# Fitting an antibody to a TusA-like sulfurtransferase

How does an antibody hold a largely helical surface where greasy side chains lie among charged ones? It has to cover the leucines without stranding a nearby arginine or aspartate. That was the problem posed by this site on a TusA-like sulfurtransferase from Gammaproteobacteria.

Target sequence: MIETLTCDAELDARGLNCPLPLLKAKMELNRLASGAVLKVIATDAGSQRDFSTFARLSGHTLLHETAESGTYTYWLRKA

Starting antibody Fv: VH: EVQLVESGGGLVQPGGSLRLSCAASEFSISLSDMSWVRQAPGKGLEWVSVIYPFGQTEYADSVKGRFTISRDNSKNTLYLQMNSLRAEDTGVYYCARADHGRFKYWGQGTLVTVSS VL: DIQMTQSPSSLSASVGDRVTITCQASQDVRNFLNWYQQKPGKAPKLLIFDASTLQTGVPSRFSASGSGTDFTFTISSLQPEDIATYYCHQDWDAPWTFGQGTRLEIK

Predicted starting complex, target first:
């Protein structure tokens, strides 16, 4: 389904509690070129707020997110 | 047990400055969203500011440019520097830790009175 | 900014009554909505988080429901110790705004 969106890098943050999924995603985005897409997979529901806030404050774009059976997935494009 | 203890409130004239402190114990403030929430006498709760684990900050429009939230992780202490104080800033100021966004832990509050 | 409109502003009820308070958000806050109780001279106490989850140690007569923009808080059988002001609060997006509060009194 939509989980087949293309990405340039993937971060598995399942099992990590906030703020760790966001911290690791920030570190991964720092390594990527502008326009690159990072896919992040998390299980902490609070990551929804964290990634929405981070995109707004950082200027990165939250292209898409999904929530399925306690798994939350985010596609972030580096500014 | 998690404890938050505010201090630094008092009486100050309009245009003055005050720095509030919040000493935290039993958790690291560097890993939590830490906030100030205020309440004018007889009025409701007003969110003032947050500092996120990564050091980014956000403010209510009513205090933006006048107040600065900060922390000292080595002292496990949150601060609110309040400049250009106005009468409408009068109230009880609470330090609060957001547990996944909700405020489970609150200090006792410290009273700030801005009056001539 | 997300505005939180709480109704009613004040309410008088008898012991044993069912009490209902509503909260409306100006934008979708998903389930990032909390309810607090505040007694005079005290800091607020978290009762309900994530729209409907009861905080540990809170009596089961308290409940809440809703998602998105429309939320409801209920006391199934009012007790004398429930006299307080009640606030809703969204933590989806800063500023993390509160409703204006509902003062609850016993008739």
């Amino acid at each position: 389904m939509i989980e087949t969106l293309t990405c340039d890098a993937e971060l598995d943050a399942r099992g990590l509690n906030c703020p760790l999924p966001l911290l690791k995603a920030k570190m991964e985005l720092n390594r990527l070129a502008s326009g690159a897409v990072l896919k992040v997979i998390a299980t902490d529901a609070g990551s929804q707020r964290d990634f929405s806030t981070f995109a707004r404050l950082s200027g990165h774009t939250l292209l898409h997110e999904t929530a399925e059976s306690g798994t939350y997935t985010y596609w972030l494009r580096k500014a | 047990e998690v404890q938050l203890v505010e201090s630094g409130g008092g009486l100050v004239q309009p245009g003055g400055s005050l720095r509030l402190s919040c000493a935290a114990s039993e958790f690291s403030i560097s890993l939590s969203d830490m906030s100030w929430v205020r309440q004018a006498p007889g009025k409701g709760l007003e969110w003032v500011s947050v500092i996120y684990p990564f050091g980014q900050t956000e403010y209510a429009d009513s205090v933006k440019g006048r107040f600065t939230i900060s922390r000292d992780n080595s002292k496990n202490t949150l601060y609110l520097q309040m400049n250009s104080l106005r009468a409408e800033d009068t109230g009880v100021y609470y330090c609060a830790r957001a547990d996944h966004g909700r405020f489970k832990y609150w200090g006792q509050g410290t009273l700030v009175t801005v009056s001539s | 900014d997300i505005q939180m409109t709480q109704s009613p502003s004040s309410l008088s009820a008898s012991v044993g009554d069912r009490v209902t308070i509503t909260c409306q958000a100006s934008q979708d806050v998903r389930n990032f909505l909390n309810w607090y109780q505040q007694k005079p001279g005290k800091a607020p106490k978290l009762l309900i988080f994530d729209a409907s989850t009861l905080q540990t140690g809170v009596p089961s007569r308290f409940s809440a429901s809703g998602s998105g923009t429309d939320f409801t808080f209920t006391i199934s059988s009012l007790q004398p110790e429930d006299i307080a002001t009640y606030y809703c609060h969204q933590d989806w997006d800063a500023p993390w705004t509160f409703g204006q509060g509902t003062r609850l009194e016993i008739k």

Every structure and binding effect here was computed, not measured. Numbering runs sequentially along each chain.

At the start, heavy-chain Tyr52, Pro53 and Phe54 covered the target's Pro19, Leu22, Leu23, Thr53 and Leu57. Light-chain Phe32 and Trp92 lay against target Gln48 and Arg49, while salt bridges reached target Arg49, Arg56 and Glu65.

## 1. Heavy-chain Pro53Lys

With heavy-chain Pro53Lys, predicted affinity held level. Lysine rested against target Pro19 as proline had, presumably using its hydrocarbon stem. Light-chain Asp91 gained a backbone hydrogen bond to target Arg49, but the starting design stayed in place.

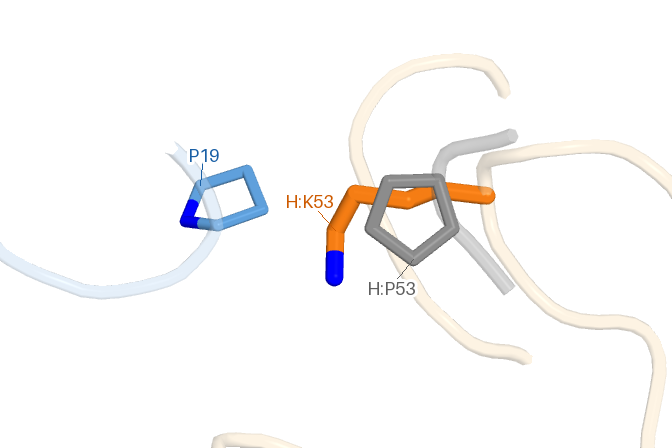
Heavy-chain Pro53Lys beside target Pro19, with the old side chain gray, the new one orange and target residues blue. In every panel, a dashed line is a polar contact in that particular model; only those that persist from model to model count as bonds in the text.

## 2. Heavy-chain Gln56Glu/His100Ser

Heavy-chain Gln56Glu/His100Ser ranked better and became the best design so far. Position 56 still lay against target Leu57, and position 100 kept its backbone hydrogen bond to target Arg49, which needs no large side chain. Nearby, heavy-chain Pro53 reached target Leu23, and heavy-chain Phe54 met the target's own Phe54. That fuller packing may have helped, though neither substitution could be credited alone.

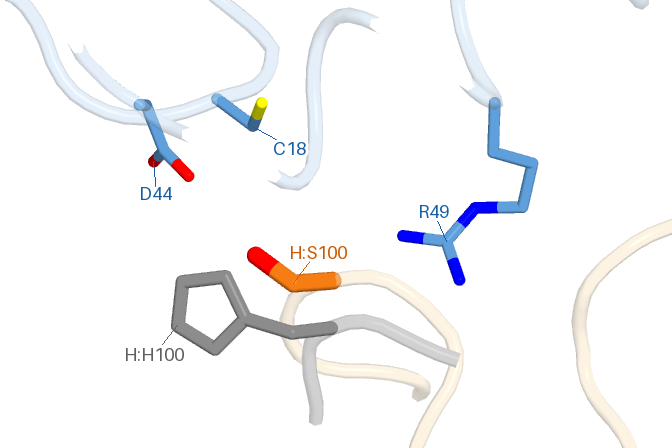
Heavy-chain His100Ser with target Cys18, Asp44 and Arg49.

## 3. Heavy-chain Ser100Trp

Predicted affinity fell with heavy-chain Ser100Trp, so serine stayed. Yet tryptophan kept the backbone bond to target Arg49, touched Cys18 and hydrogen-bonded to Asp44. These contacts did not explain the loss; perhaps a bulky ring was costly to accommodate in such polar surroundings.

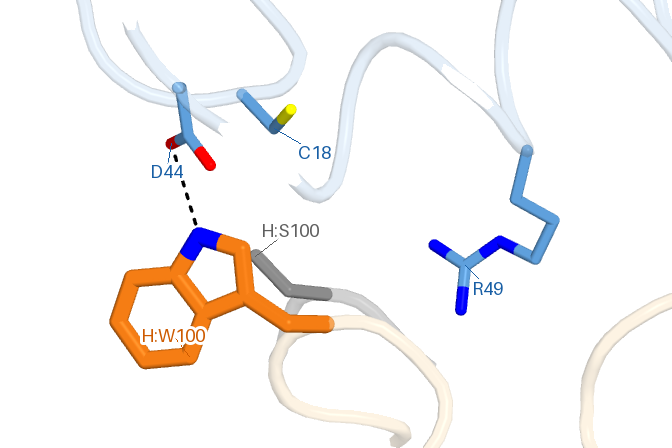
Heavy-chain Ser100Trp among target Cys18, Asp44 and Arg49.

## 4. Heavy-chain Glu58Asp

Heavy-chain Glu58Asp raised predicted affinity and was carried forward. Glutamate had formed a salt bridge with target Arg56 and leaned on Leu57; aspartate kept only the bridge. One methylene shorter, it may have held the same charge pair with less flexibility to give up.

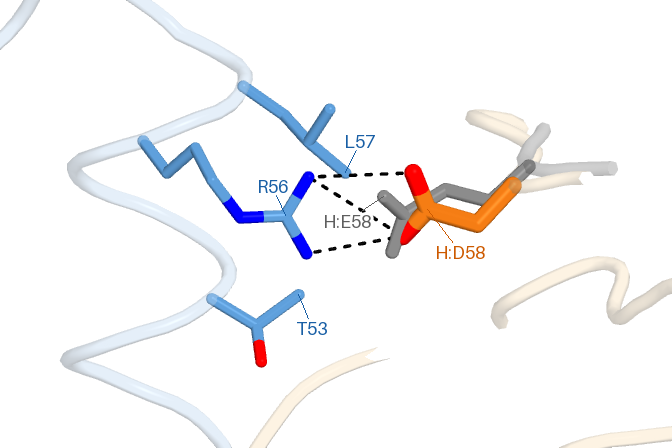
Heavy-chain Glu58Asp near target Thr53, Arg56 and Leu57.

## 5. Heavy-chain Pro53Val/Arg102Tyr/Phe103Leu and light-chain Asn31Ile

Combining heavy-chain Pro53Val/Arg102Tyr/Phe103Leu with light-chain Asn31Ile gave a design that ranked better, and all were kept. Valine, compact and nonpolar, took over proline's contacts with target Pro19 and Leu23. Heavy-chain positions 102 and 103 had no lasting contact before or after, while light-chain Ile31 now grazed target Ala45.

Heavy-chain Phe54 also gained target Thr53, and light-chain Phe32 gained Ala45. The aromatic rings may have settled more snugly, but the responsible substitution was not isolated.

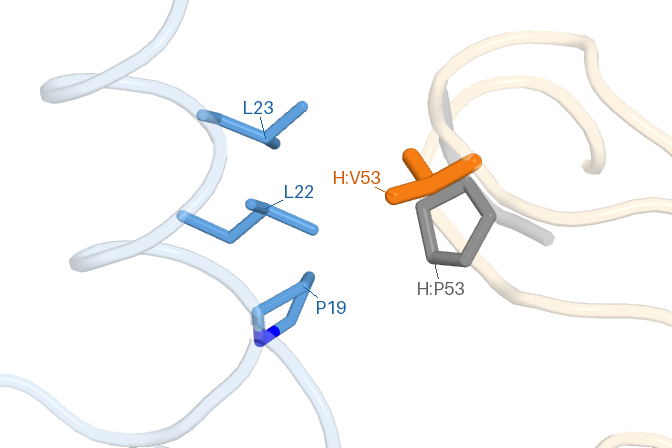
Heavy-chain Pro53Val beside target Pro19, Leu22 and Leu23.

## 6. Heavy-chain Glu56Gln/Ser100His/Tyr102Arg and light-chain Ile31Asn

Heavy-chain Glu56Gln/Ser100His/Tyr102Arg with light-chain Ile31Asn restored four starting residues, and predicted affinity fell sharply. Heavy-chain Gln56 added a hydrogen bond to the backbone of target Leu57, and His100 touched target Cys18. However, light-chain position 31 left target Ala45, heavy-chain Val53 lost Leu23, and heavy-chain Phe54 traded Thr53 for Leu23. The discarded variant suggested that at least one of the replaced residues mattered.

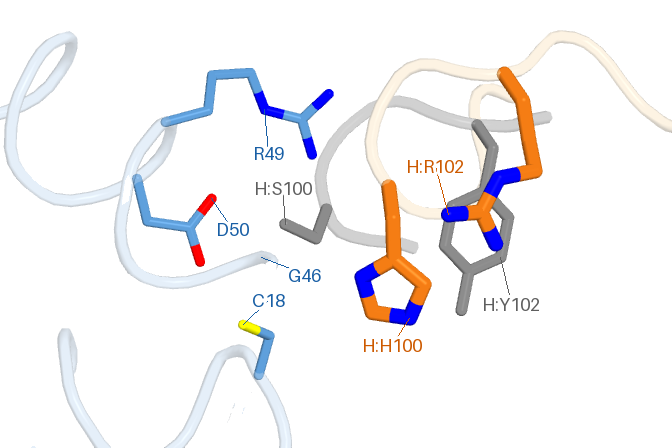
Heavy-chain Ser100His/Tyr102Arg with target Cys18, Gly46, Arg49 and Asp50.

## 7. Heavy-chain Asp33Tyr/Asp99Lys

Heavy-chain Asp33Tyr/Asp99Lys ranked about the same and was not adopted. Heavy-chain Asp33, originally paired with target Arg49, by now sat near the like charge of target Asp50. Tyrosine replaced that repulsion with a hydrogen bond, and Lys99 brushed target Asn17, Cys18, Asp44 and Arg49. Heavy-chain Phe54 gained target Leu23 but lost Thr53 and Leu57, possibly cancelling any benefit.

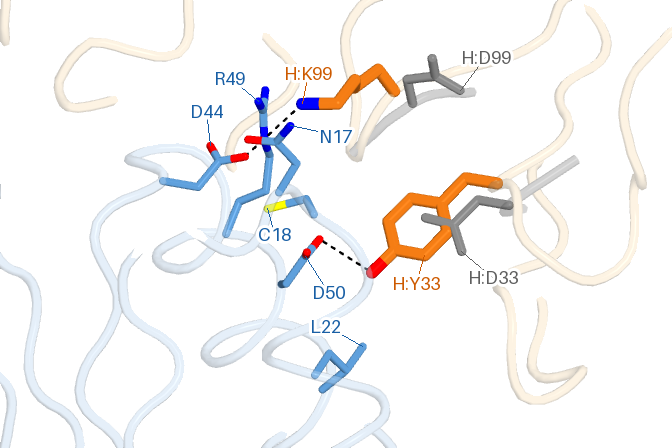
Heavy-chain Asp33Tyr/Asp99Lys with target Asn17, Cys18, Asp44, Arg49 and Asp50.

## 8. Light-chain Leu33Val

Light-chain Leu33Val left predicted affinity essentially unchanged. Neither side chain engaged the target consistently, and leucine was retained.

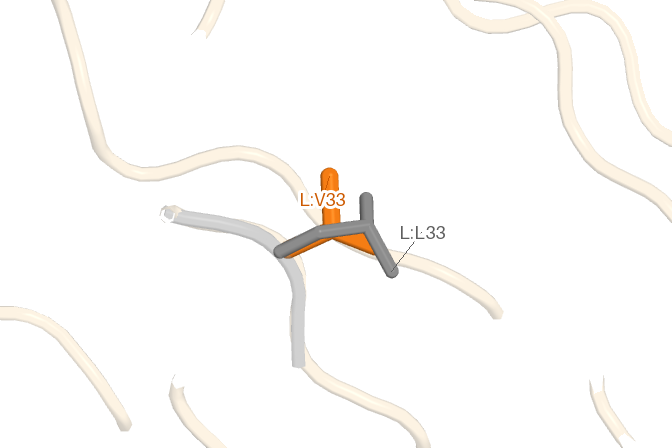
Light-chain Leu33Val, with no target residue close enough to draw.

## 9. Heavy-chain Tyr52Asp/Ser100Asp and light-chain Asp91Asn/Trp92Arg

Heavy-chain Tyr52Asp/Ser100Asp plus light-chain Asp91Asn/Trp92Arg ranked far worse and was dropped. No reliable binding arrangement emerged, so only the old contacts could guide us. Heavy-chain Tyr52 had covered target Thr53 and Leu57, and light-chain Trp92 had covered Gln48, Arg49 and Ser52. Exchanging those broad rings for charges plausibly removed much of the packing. The other substitutions both altered neighbors of target Arg49 and may have contributed.

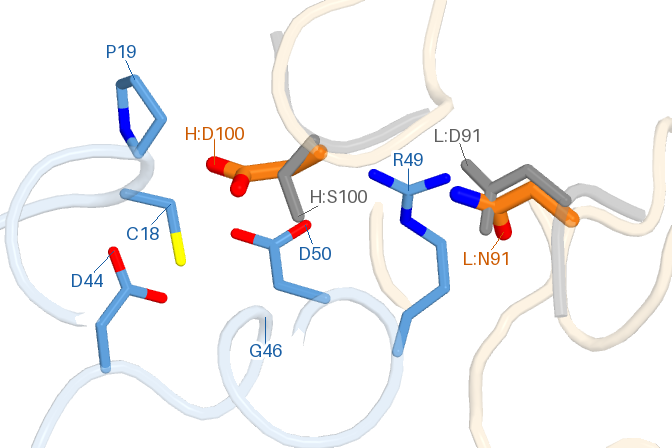
Heavy-chain Ser100Asp and light-chain Asp91Asn laid onto the earlier design's pose, near target Asp44, Arg49 and Asp50.

## 10. Heavy-chain Asp58Tyr and light-chain Phe32Ser/Asp91Asn/Ala94Trp

Predicted affinity dropped steeply for heavy-chain Asp58Tyr with light-chain Phe32Ser/Asp91Asn/Ala94Trp, which was set aside. The model could not place this antibody with confidence. Tyrosine lacked the charge that had paired heavy-chain Asp58 with target Arg56, and light-chain Trp94 added bulk where alanine had just reached that arginine. Serine could hardly replace light-chain Phe32 across target Ala45, Gly46, Gln48 and Arg49. Any of these, or the loss of light-chain Asp91 beside Arg49, might have been responsible.

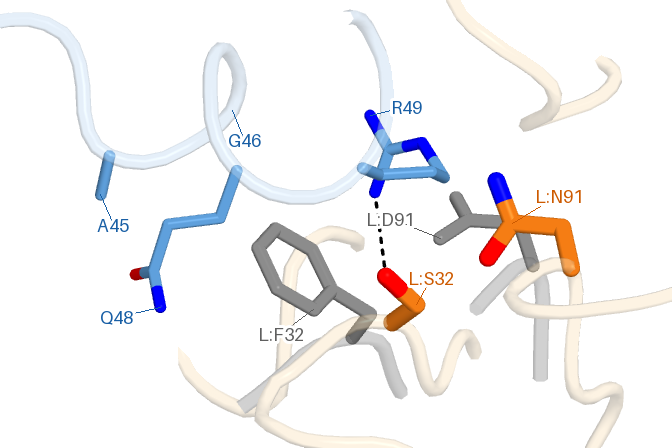
Light-chain Phe32Ser/Asp91Asn with target Ala45, Gly46, Gln48 and Arg49.

## 11. Heavy-chain Ser28Pro and light-chain Leu33Val

Heavy-chain Ser28Pro with light-chain Leu33Val made no real difference to the ranking. Neither position held the target before or after. A salt bridge appeared between light-chain Asp50 and target Arg49, but the best design so far stood.

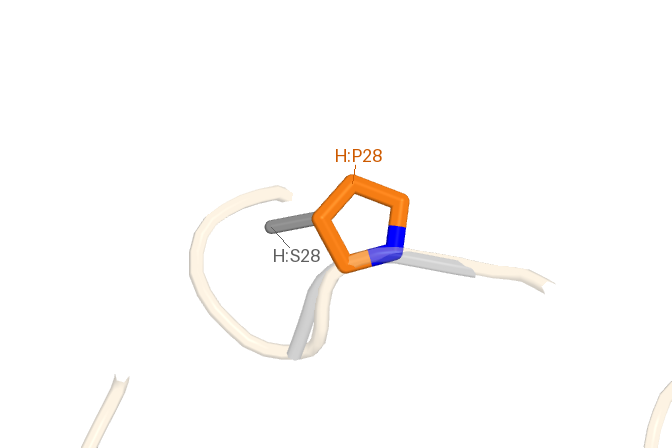
Heavy-chain Ser28Pro, with no target residue within drawing range.

## 12. Heavy-chain Phe54Met/Ser100Lys/Gly101Glu and light-chain Arg30Thr

Heavy-chain Phe54Met/Ser100Lys/Gly101Glu with light-chain Arg30Thr ranked much worse and went no further. Its placement on the target was uncertain. Heavy-chain Phe54 had nestled among target Leu22, Lys26, Thr53, Phe54 and Leu57, which flexible methionine might fill less well. Light-chain Arg30 had hydrogen-bonded to target Gln48 and paired with Glu65, a job for which threonine is short and uncharged. Long, charged residues also replaced small ones beside target Arg49, so the blame could not be divided.

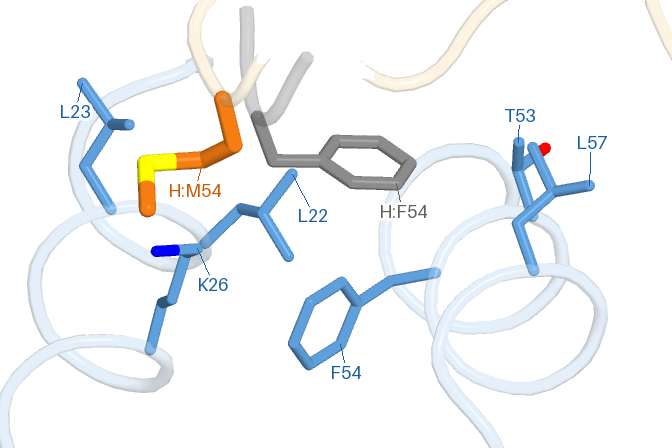
Heavy-chain Phe54Met laid onto the earlier design's pose, among target Leu22, Leu23, Lys26, Thr53, Phe54 and Leu57.

## 13. Light-chain Ala51Gly/Asp93Leu

Predicted affinity stayed about level with light-chain Ala51Gly/Asp93Leu, and neither was kept. Position 51 remained off the interface. Asp93 had bridged to target Arg56 at the start but by now only skimmed it, as did leucine, suggesting that this charge had become dispensable.

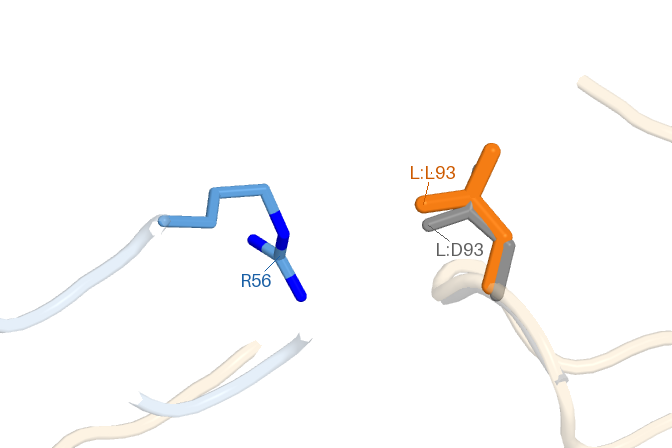
Light-chain Asp93Leu beside target Arg56.

## 14. Light-chain Ala94Gln

Light-chain Ala94Gln ranked worse, so alanine remained. Glutamine pressed against target Arg56, which alanine had only grazed, while heavy-chain Phe54 lost target Thr53. The longer side chain may have nudged the antibody away from a better fit.

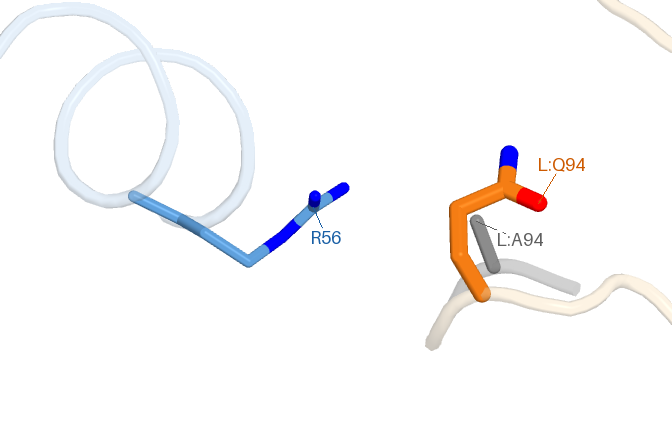
Light-chain Ala94Gln beside target Arg56.

## 15. Heavy-chain Val53Ile/Ser100His and light-chain Ile31Lys/Ala94Asp

Heavy-chain Val53Ile/Ser100His with light-chain Ile31Lys/Ala94Asp brought a large fall in predicted affinity and was rejected. Heavy-chain His100 added hydrogen bonds to target Asp44, Asp50 and the Gly46 backbone, and light-chain Asp94 formed a salt bridge with Arg56.

Meanwhile, heavy-chain Ile53 shifted from target Pro19 to Leu22, heavy-chain Phe54 lost Thr53, and light-chain positions 31 and 32 both left Ala45. Polar groups must shed water to pair up, so the new bonds perhaps repaid too little of the lost packing.

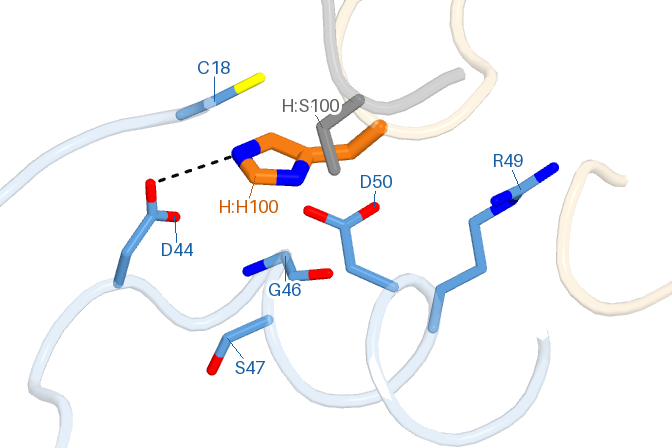
Heavy-chain Ser100His among target Cys18, Asp44, Gly46, Arg49 and Asp50.

## 16. Light-chain Ala51Gly

On its own, light-chain Ala51Gly ranked on a par with the best design so far and was not taken up. The position still had no persistent contact, and light-chain Asp50 again bridged to target Arg49 without evident benefit.

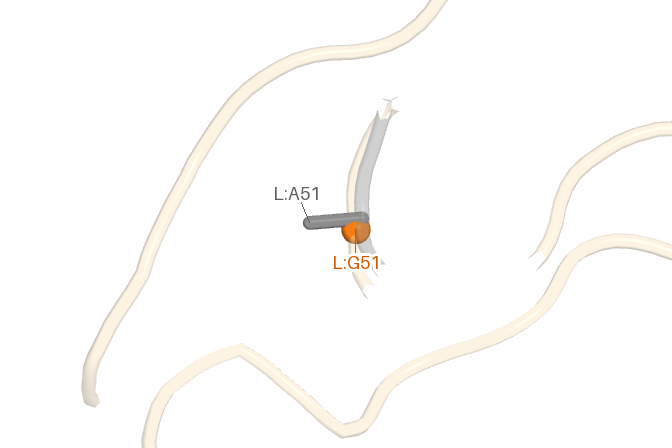
Light-chain Ala51Gly, with no target residue near enough to show.

## What this target wants

Design 5 was the best overall, ranking far better than the start, with a confidently predicted interface. It carried heavy-chain Pro53Val/Gln56Glu/Glu58Asp/His100Ser/Arg102Tyr/Phe103Leu and light-chain Asn31Ile.

Final sequences: VH: EVQLVESGGGLVQPGGSLRLSCAASEFSISLSDMSWVRQAPGKGLEWVSVIYVFGETDYADSVKGRFTISRDNSKNTLYLQMNSLRAEDTGVYYCARADSGYLKYWGQGTLVTVSS VL: DIQMTQSPSSLSASVGDRVTITCQASQDVRIFLNWYQQKPGKAPKLLIFDASTLQTGVPSRFSASGSGTDFTFTISSLQPEDIATYYCHQDWDAPWTFGQGTRLEIK

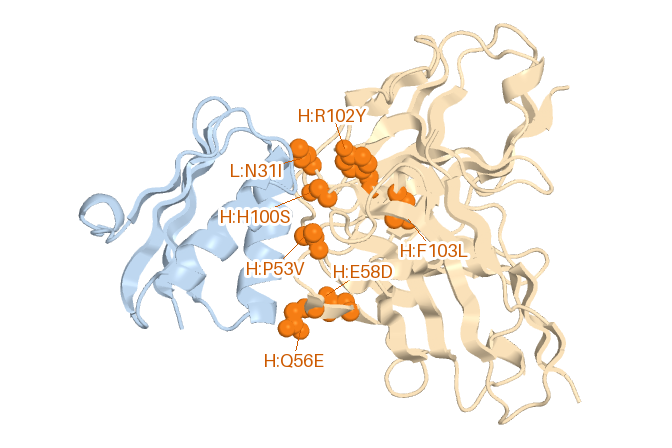
The final complex, with the target pale blue, the antibody pale orange and side chains that differ from the start as orange spheres.

The predictions favored aromatic cover from both chains. Heavy-chain Tyr52 and Phe54 lay over the patch around target Thr53 and Leu57, with compact Val53 against target Pro19 and Leu23. Light-chain Phe32 and Trp92 covered target Gln48 and Arg49. These rings were only ever replaced alongside other residues, so their individual importance remained an inference.

Among charges, the clearest preference was a short acid at heavy-chain 58, facing target Arg56. Light-chain Arg30 supplied the partner for target Glu65, though it was never tested alone.

The predictions also favored small residues at heavy-chain 100, whose backbone bonded to target Arg49, and at light-chain 94, beside Arg56. They argued against adding bulk at either position, stripping away the rings, or pursuing extra polar bonds at the expense of packing.